Substitutions in a nanobody designed against a Vibrio algivorus DUF2190 family protein

The target is a DUF2190 family protein from Vibrio algivorus.

Target sequence: MSREFPLGSPRSRGNSDVVLPRQFVDALTAGVAVSISDANSGHPIVKLFDGSAFAGFSVSDIDQVTKTTGVIKTGEAVCLRVKEDAILVVGEGFAVDDTTGELVPAGTDGSTTINGEVADIGVNGLDGFGEVIHGCALVNLYGGAITLTTSTQDPQLASIKPSTAKK

Starting nanobody, numbered sequentially along the chain: EVQLVESGGGLVQPGGSLRLSCTASGMTYYAIITGWYRQAPGNQRELAATITSSGRTEYADSVKGRFTISRDKNTVYLQMNSLKPEDTAVYYCHLLVFRGPNFSPHYWGQGTQVTVSS

Modelled complex:
Amino acid sequence: MSREFPLGSPRSRGNSDVVLPRQFVDALTAGVAVSISDANSGHPIVKLFDGSAFAGFSVSDIDQVTKTTGVIKTGEAVCLRVKEDAILVVGEGFAVDDTTGELVPAGTDGSTTINGEVADIGVNGLDGFGEVIHGCALVNLYGGAITLTTSTQDPQLASIKPSTAKK
Amino acid sequence: EVQLVESGGGLVQPGGSLRLSCTASGMTYYAIITGWYRQAPGNQRELAATITSSGRTEYADSVKGRFTISRDKNTVYLQMNSLKPEDTAVYYCHLLVFRGPNFSPHYWGQGTQVTVSS
């Protein structure tokens, strides 16, 4: 059945798909959020998401020898890892855990809200090394994390803006 | 239907403490910003404190060092210490929810009265 998807691969290919090759540092697995670690190399270097500088999600073409991975920024029905015991709802917003980079409901404590929505749940992710990751989700990615601001006088003026523009 | 239930308001003497609580019911998602706003008679509603899902806080200058905001899922708390008569106001719980790029509703409580008088 078509309930198995490569981690970080969109189910529906379109012109809005943005996947960029990146070098990474430290330990990283496929299907999680990543942060910009160093932009000075002419191409950004990424690392496991640490709560800031959201760059996208790692994909199953990750190479542990060369320390390279695709990083998907936009796409439809992208398969990603869900944090243990997190419950996502189709059609609702989502976030990434600031320490594991895994999907959690939008507004979960210690998380960063992503410009997107849940498209499906309970799917199997393929990590590119033959492992099947159960309980993944498909999400629609429109680009960037949501930047939160507040007004000291009127909270209706609080703004929600993506932190990274879609290419 | 989302409903906010506020508690912990009341009458207290200057220098006293109160702990406000606000719990959201009727939703299966969490707010990305939660906060407390207050309105004294004849004044505009003003920020007292906010906290985001990532843990960032903001306080009005008039309450810094005396008030502490915290949250646990859909419950937000405001610990108010060293209360002064000028803290007398109706305190409103506020939630901003992100349900997707085109739907980010705001929810407000009915307000709870805090009165600080000797």
């Amino acid at each position: 059945m078509s309930r198995e998807f490569p981690l970080g691969s969109p189910r529906s290919r379109g012109n809005s798909d943005v996947v960029l090759p990146r070098q990474f540092v430290d330990a990283l697995t496929a299907g999680v959020a990543v942060s910009i670690s160093d932009a000075n190399s002419g191409h950004p270097i990424v690392k496991l998401f640490d709560g800031s500088a959201f760059a996208g999600f790692s994909v199953s073409d990750i190479d542990q020898v060369t320390k390279t991975t695709g990083v998907i920024k936009t796409g439809e029905a992208v398969c990603l890892r869900v944090k243990e015991d997190a419950i996502l709802v189709v059609g609702e917003g989502f976030a990434v855990d600031d320490t594991t980079g895994e999907l959690v409901p939008a507004g979960t404590d210690g998380s960063t809200t992503i410009n997107g929505e849940v498209a499906d749940i309970g799917v199997n992710g393929l990590d590119g090394f033959g492992e099947v990751i159960h309980g993944c989700a498909l999400v629609n990615l429109y680009g960037g994390a949501i930047t939160l601001t507040t007004s000291t006088q009127d909270p209706q003026l609080a703004s929600i803006k993506p932190s990274t523009a879609k290419k | 239907e989302v409903q906010l239930v506020e508690s912990g308001g009341g009458l207290v003497q200057p220098g006293g403490s109160l702990r406000l609580s606000c719990t959201a019911s009727g939703m299966t998602y969490y707010a990305i910003i939660t906060g407390w706003y207050r309105q004294a008679p004849g004044n505009q509603r003003e920020l007292a404190a906010t906290i985001t899902s990532s843990g960032r806080t903001e306080y009005a200058d008039s309450v810094k060092g005396r008030f502490t905001i915290s949250r646990d899922k859909n419950t937000v708390y405001l610990q108010m210490n060293s209360l002064k008569p000028e803290d007398t106001a109706v305190y409103y719980c506020h939630l901003l929810v992100f349900r997707g790029p085109n739907f980010s509703p705001h929810y407000w409580g009915q307000g709870t009265q805090v009165t600080v008088s000797s």

All structures and binding effects here are computed, and none is measured experimentally.

The first step combines p.Thr50Pro and p.Arg99Lys, and predicted affinity is essentially unchanged. In CDR2, Pro50 packs against target Thr150, which threonine only grazes. In CDR3, Lys99 retains the arginine's salt bridge to target Glu92 and backbone hydrogen bond to Gly93, as suits another long cation. Elsewhere, binder Tyr30 loses target Pro105, and binder Tyr37 and Trp108 lose target Pro155. Gains and losses may cancel, and the starting design remains the parent sequence.

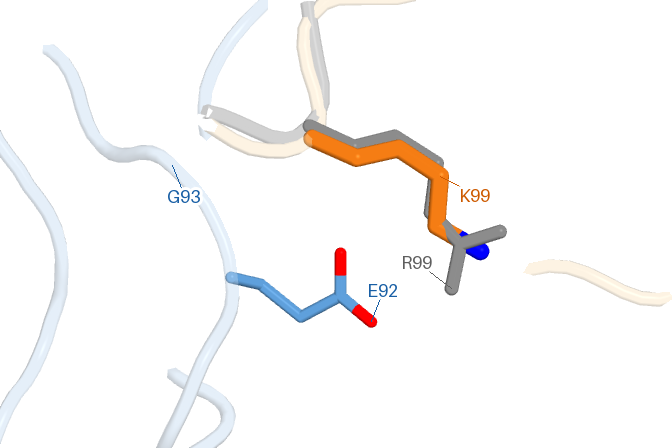
The p.Arg99Lys site with target Glu92 and Gly93, showing the old side chain in gray, the new one in orange and target residues in blue. In every panel, a dashed line is a polar contact in that particular model; only those that persist from model to model count as bonds in the text.

With p.Pro101Val in CDR3, predicted affinity falls sharply. Pro101 rests against target Gly116 and Tyr142, whereas the variant cannot be placed reliably. Valine is similarly small and nonpolar, so the proline ring and its restraint on the loop probably matter. The substitution is dropped.

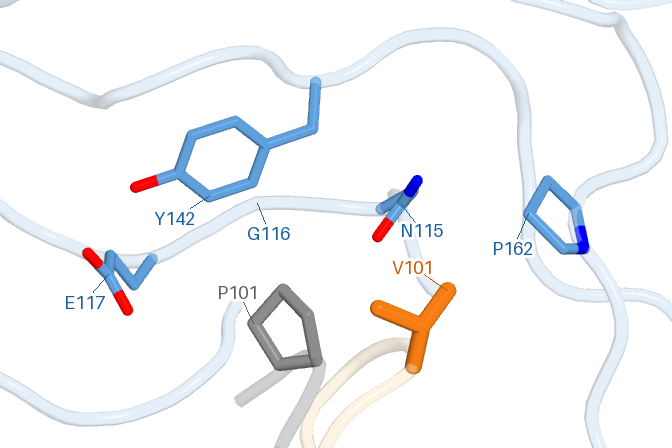
The p.Pro101Val variant placed on the parent's pose, near target Gly116 and Tyr142.

The CDR2 pair p.Ser53Val and p.Ser54Pro is predicted to impair binding severely. Binder Ser53 lies against target Gly107 and shares a backbone hydrogen bond with Gly110, while binder Ser54 skims target Asp98, Gly110 and Ser111. No dependable complex emerges. Either a branched side chain or a rigid proline could disturb this close approach of backbones, and both are discarded.

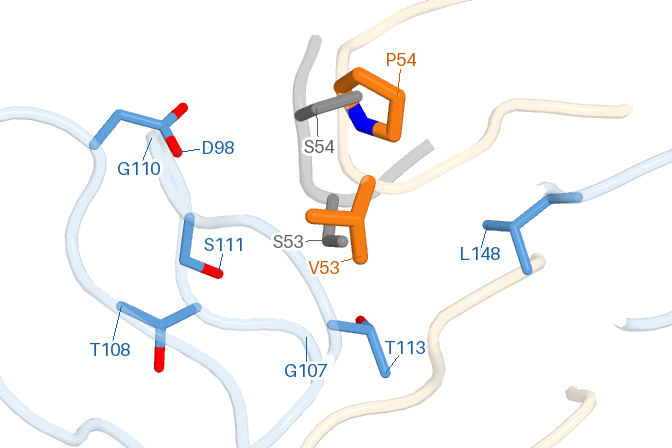
The p.Ser53Val and p.Ser54Pro sites with target Asp98, Gly107, Gly110 and Ser111.

Combining p.Ile32Tyr, p.Pro101Gln and p.His106Asn gives a much poorer predicted binder, with an uncertain placement. In the parent sequence, which is retained, Ile32 of CDR1 contacts target Ala106, Leu148 and Ile160, and His106 of CDR3 contacts target Gln156. Tyrosine may crowd the hydrophobic patch, but losing Pro101 from beside target Tyr142 could account for the result alone.

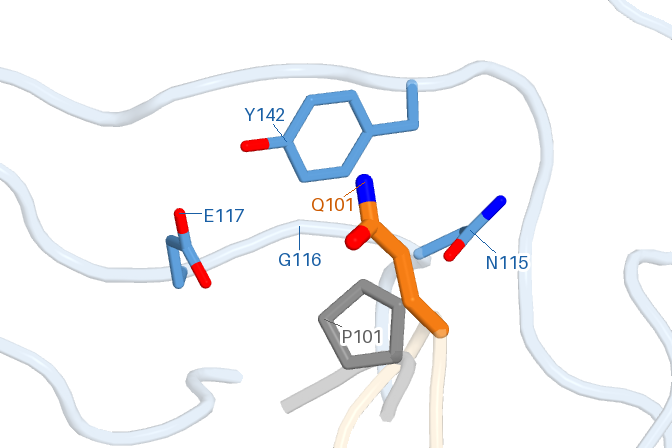
The p.Pro101Gln site placed on the parent's pose, near target Gly116 and Tyr142.

Next comes p.Tyr30His in CDR1, and predicted affinity rises. Tyr30 packs against target Pro105, Gly107 and Thr108 and makes a backbone hydrogen bond with Ala106. His30 keeps only the Gly107 and Thr108 contacts, but binder Ser53 gains a hydrogen bond to the backbone of target Ser111. The smaller ring may let CDR2 settle more closely against this target loop. The variant becomes the parent sequence.

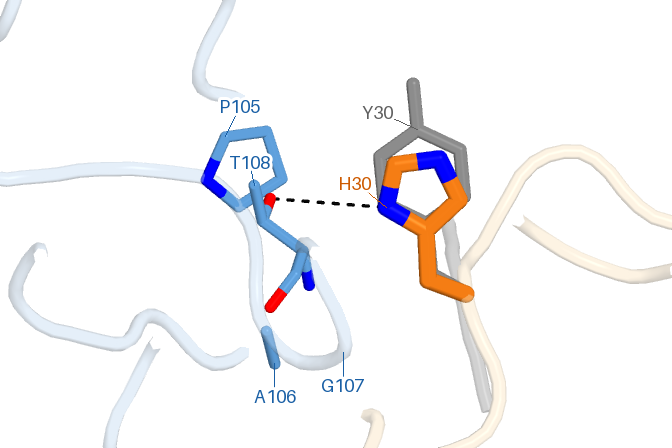
The p.Tyr30His site with target Pro105, Ala106, Gly107 and Thr108.

Adding p.Ile33Arg and p.Gly100Asn is predicted to improve binding. In CDR1, Arg33 packs against target Leu148 as isoleucine does, arginine having a nonpolar stem beneath its charged tip. In CDR3, Gly100 brushes target Gly93 and Gly116, and Asn100 is just as lightly engaged with Gly91, Gly93 and Glu117. These contacts do not explain the gain, and neither substitution is isolated. Both enter the parent sequence.

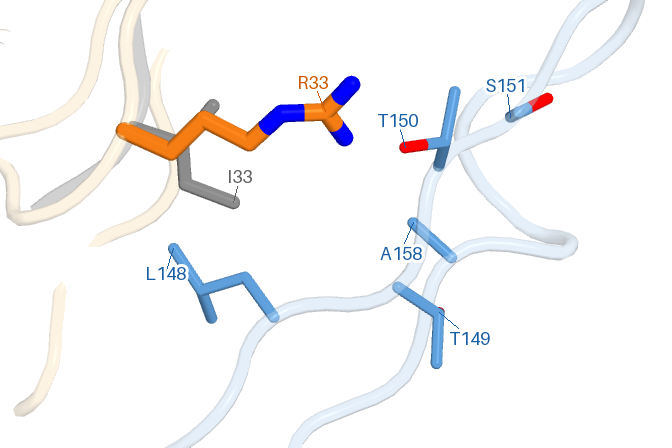
The p.Ile33Arg site with target Leu148, Thr149 and Thr150.

For p.Ser54Asp, p.Phe98Asp and p.Asn100Asp together, predicted affinity decreases steeply. Binder Phe98 in CDR3 covers target Gly93, Ala106, Thr113 and Ile146, a largely nonpolar surface ill suited to a carboxylate. Binder Ser54, whose backbone now hydrogen-bonds with target Ser111, lies near target Asp98, and binder Asn100 lies near target Glu117, so charge repulsion is also plausible. The variant has no reliable pose and is set aside.

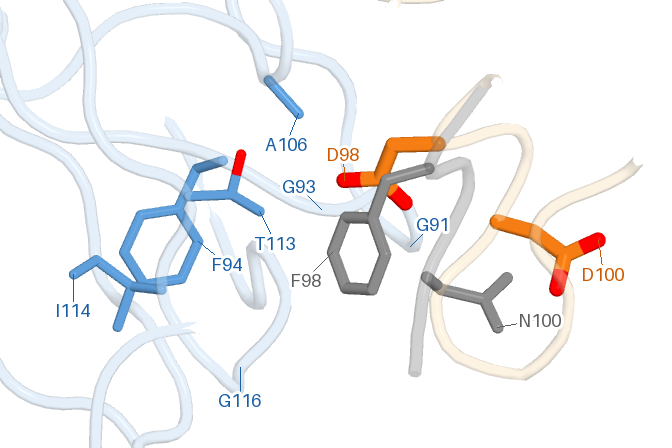
The p.Phe98Asp and p.Asn100Asp sites placed on the parent's pose, near target Gly91, Gly93, Ala106 and Thr113.

The next step introduces p.His30Asn, p.Arg99Ile and p.His106Asp, and predicted affinity increases. Asn30 keeps target Gly107 but releases Thr108. Ile99 gives up the salt bridge to target Glu92 while preserving the backbone hydrogen bond to Gly93, so that charge pair appears dispensable. Binder position 106 stays peripheral, grazing target Gln156 instead of Pro155. Binder Ser54 gains a hydrogen bond to target Asp98, and binder Leu96 loses target Ile160. Closer CDR2 engagement may contribute, but no single substitution can be credited. All three join the parent sequence.

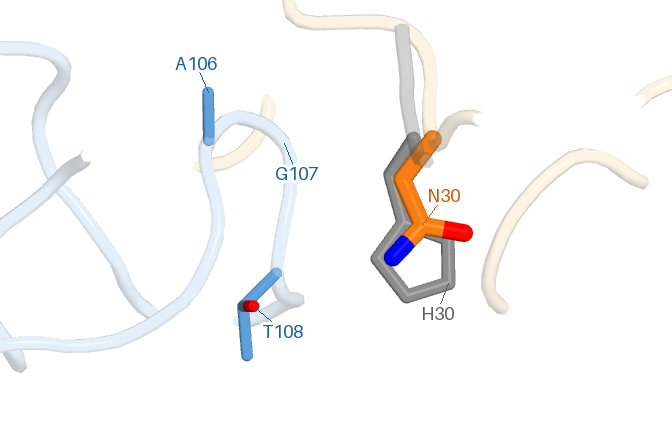
The p.His30Asn site with target Ala106, Gly107 and Thr108.

In CDR2, p.Thr52Trp yields a far poorer predicted binder. Thr52 makes only glancing contact with target Leu148, and the tryptophan variant finds no convincing placement. A light contact evidently need not mean spare room, since the indole probably crowds this stretch of the target. Threonine stays.

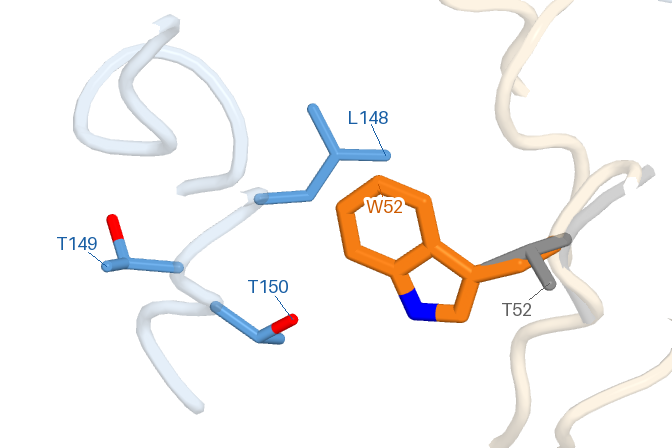
The p.Thr52Trp variant placed on the parent's pose, near target Leu148, Thr149 and Thr150.

Introducing p.Asp106Pro makes predicted affinity fall markedly. Binder Asp106 hardly reaches target Gln156, so lost contacts do not explain why the complex becomes uncertain. Proline removes a backbone hydrogen-bond donor and may distort the base of CDR3. The parent sequence keeps aspartate.

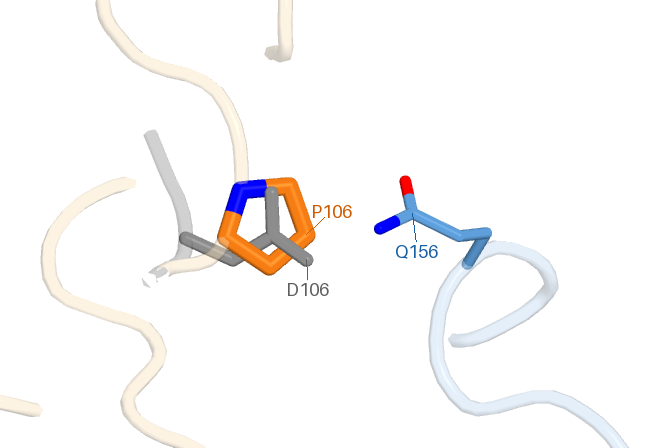
The p.Asp106Pro variant placed on the parent's pose, near target Gln156.

With p.Ile32Leu, predicted affinity decreases. Ile32 now sits against target Ala106, Thr113 and Leu148, whereas Leu32 keeps Leu148 and exchanges the others for Ile160. Binder Leu96 regains target Ile160, but binder Ser54 loses its hydrogen bond to target Asp98. The isomers are similarly hydrophobic, which points to shape as the difference. Isoleucine is retained.

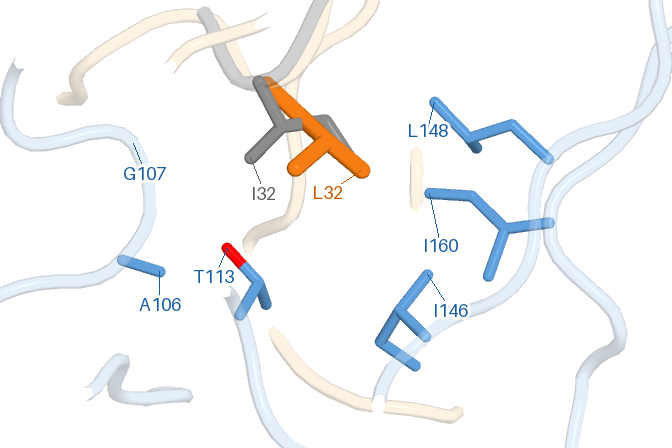
The p.Ile32Leu site with target Ala106, Thr113, Leu148 and Ile160.

Pairing p.Asn30Ser with p.Ser54Leu is predicted to impair binding greatly. Asn30 contacts target Gly107, while Ser54 hydrogen-bonds with target Asp98 and, through its backbone, with Ser111. Leucine lacks the hydroxyl and brings nonpolar bulk to a polar site, although the change at position 30 may share responsibility. The variant is not modelled with confidence and is not kept.

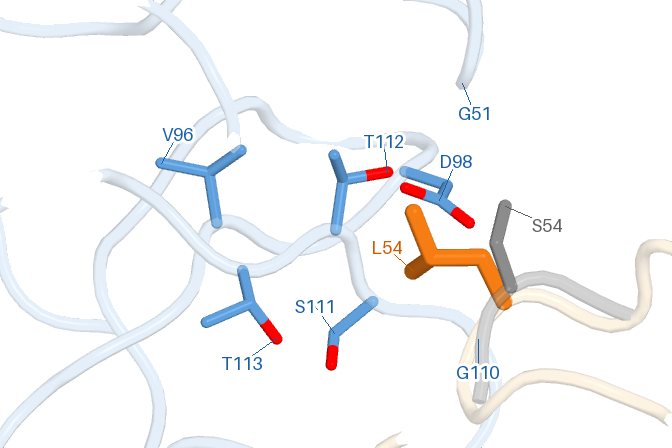
The p.Ser54Leu site placed on the parent's pose, near target Asp98, Gly110 and Ser111.

The CDR1 substitution p.Ala31Met gives a poorer predicted binder. Methionine, like alanine, only grazes target Gly107. However, binder Tyr29 loses its hydrogen bond and packing with target Glu92, and binder Asn30 loses target Gly107. The longer side chain seems to displace its neighbors without adding anything, and alanine remains.

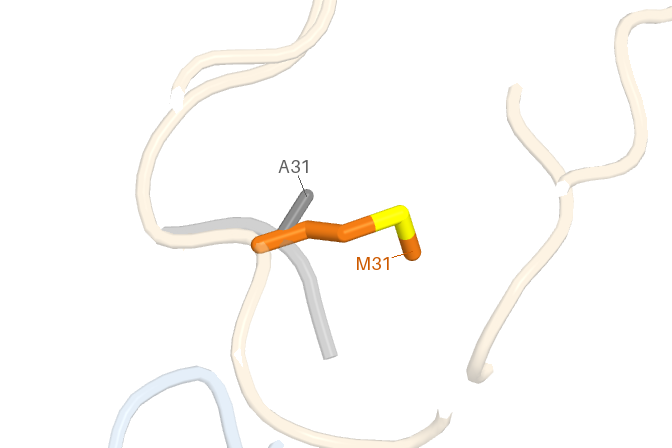
The p.Ala31Met site, with no target residue close enough to be drawn.

When p.Pro101Arg is introduced, predicted affinity falls substantially. Arg101 still reaches target Tyr142 but loses the Gly116 contact that proline makes. Since valine also fares badly here, the likely requirement is proline's compact ring and constrained backbone. The parent sequence is unchanged.

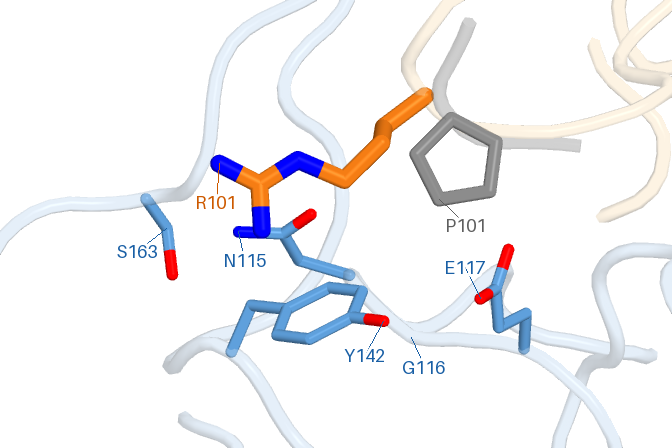
The p.Pro101Arg site with target Gly116, Glu117 and Tyr142.

The combination of p.Asn30Phe, p.Thr52Ser and p.Glu58Gly is a much poorer predicted binder. Asn30 rests on target Gly107, while Thr52 and Glu58 of CDR2 only skim target Leu148 and Thr150, respectively. No trustworthy pose shows what changes. Glycine may loosen CDR2, and phenylalanine restores bulk at position 30, though the starting tyrosine is accommodated there. The cause is unresolved, and none is adopted.

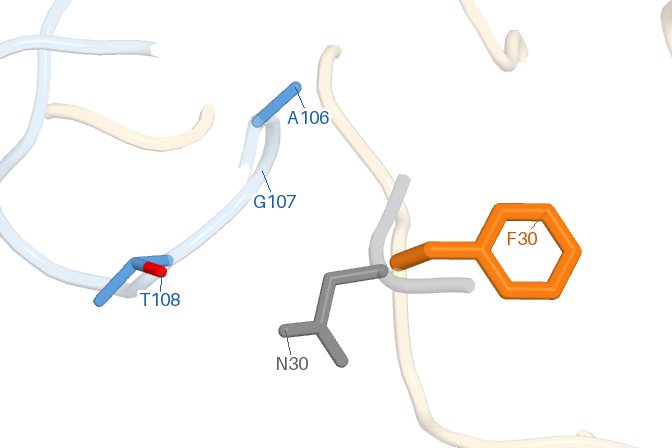
The p.Asn30Phe site placed on the parent's pose, near target Ala106, Gly107 and Thr108.

On its own, p.Phe98Ser causes a large decrease in predicted affinity. Binder Phe98 spans target Gly93, Thr113, Ile146 and Ile160, and without it the complex is no longer well defined. A small polar side chain presumably leaves this hydrophobic surface uncovered, consistent with the earlier variant carrying aspartate here. Phenylalanine is kept.

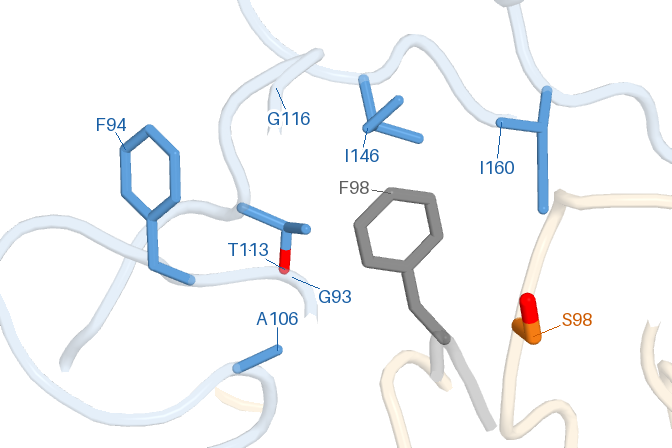
The p.Phe98Ser variant placed on the parent's pose, near target Gly93, Thr113, Ile146 and Ile160.

Together, p.Ile32Val and p.Arg33Ser are predicted to impair binding. Val32 retains target Ala106 and Thr113 but no longer reaches Leu148. In the current parent sequence, Arg33 packs against target Leu148 and hydrogen-bonds with Thr150 and the backbone of Leu148 and Thr149, whereas Ser33 only brushes Leu148. The pose shifts, and binder Tyr37 loses target Pro155. Shortening both side chains probably weakens the hold around target Leu148, and the pair is dropped.

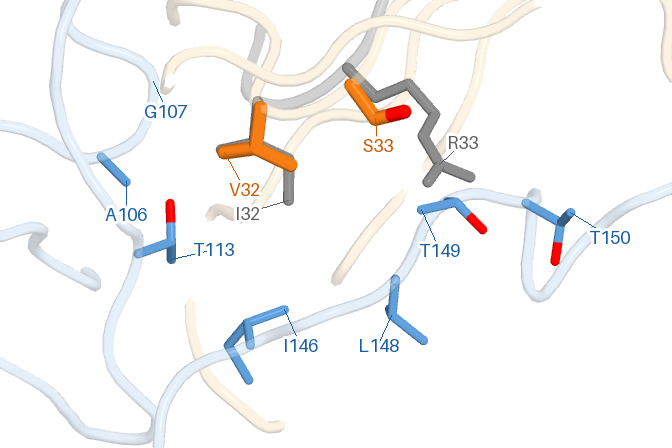
The p.Ile32Val and p.Arg33Ser sites with target Ala106, Thr113, Leu148, Thr149 and Thr150.

The best design overall carries p.Tyr30Asn, p.Ile33Arg, p.Arg99Ile, p.Gly100Asn and p.His106Asp. It is a far better predicted binder than the starting nanobody, and its interface is modelled with confidence.

Final sequence: EVQLVESGGGLVQPGGSLRLSCTASGMTYNAIRTGWYRQAPGNQRELAATITSSGRTEYADSVKGRFTISRDKNTVYLQMNSLKPEDTAVYYCHLLVFINPNFSPDYWGQGTQVTVSS

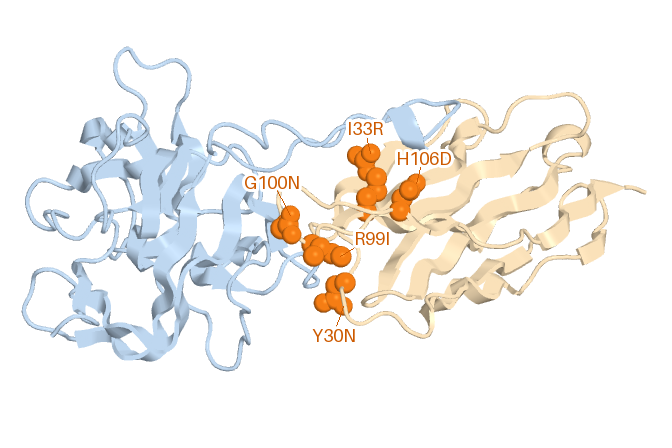
The whole final complex, with the target in pale blue, the binder in pale orange and side chains that differ from the start as orange spheres.

Against this target, the predictions favor a closely fitted hydrophobic center. Binder position 98 calls for a large nonpolar side chain such as phenylalanine, over target Thr113, Ile146 and Ile160. Position 32 prefers isoleucine, bridging target Ala106, Thr113 and Leu148, and position 101 prefers proline, against target Gly116 and Tyr142.

Around that center, they favor polar residues that meet the target's backbone: arginine at binder position 33 along target Leu148 to Thr150, and serines at 53 and 54 beside target Gly110, Ser111 and Asp98, although none is tested alone. Histidine or asparagine at position 30 features in the better predicted binders. Position 99 keeps its backbone bond to target Gly93 without needing a positive charge. Binder Tyr29 engages target Glu92, and the framework contributes Arg71 against target Asp109, Leu47 against Thr152, and Tyr37 and Trp108 against Pro155, all of them unvaried.

The predictions argue against added bulk at binder positions 31 and 52, proline at 106, and replacing Phe98 or Pro101. Less certainly, because the evidence comes from combinations, they also disfavor replacing the serines at 53 and 54 or shortening positions 32 and 33 together.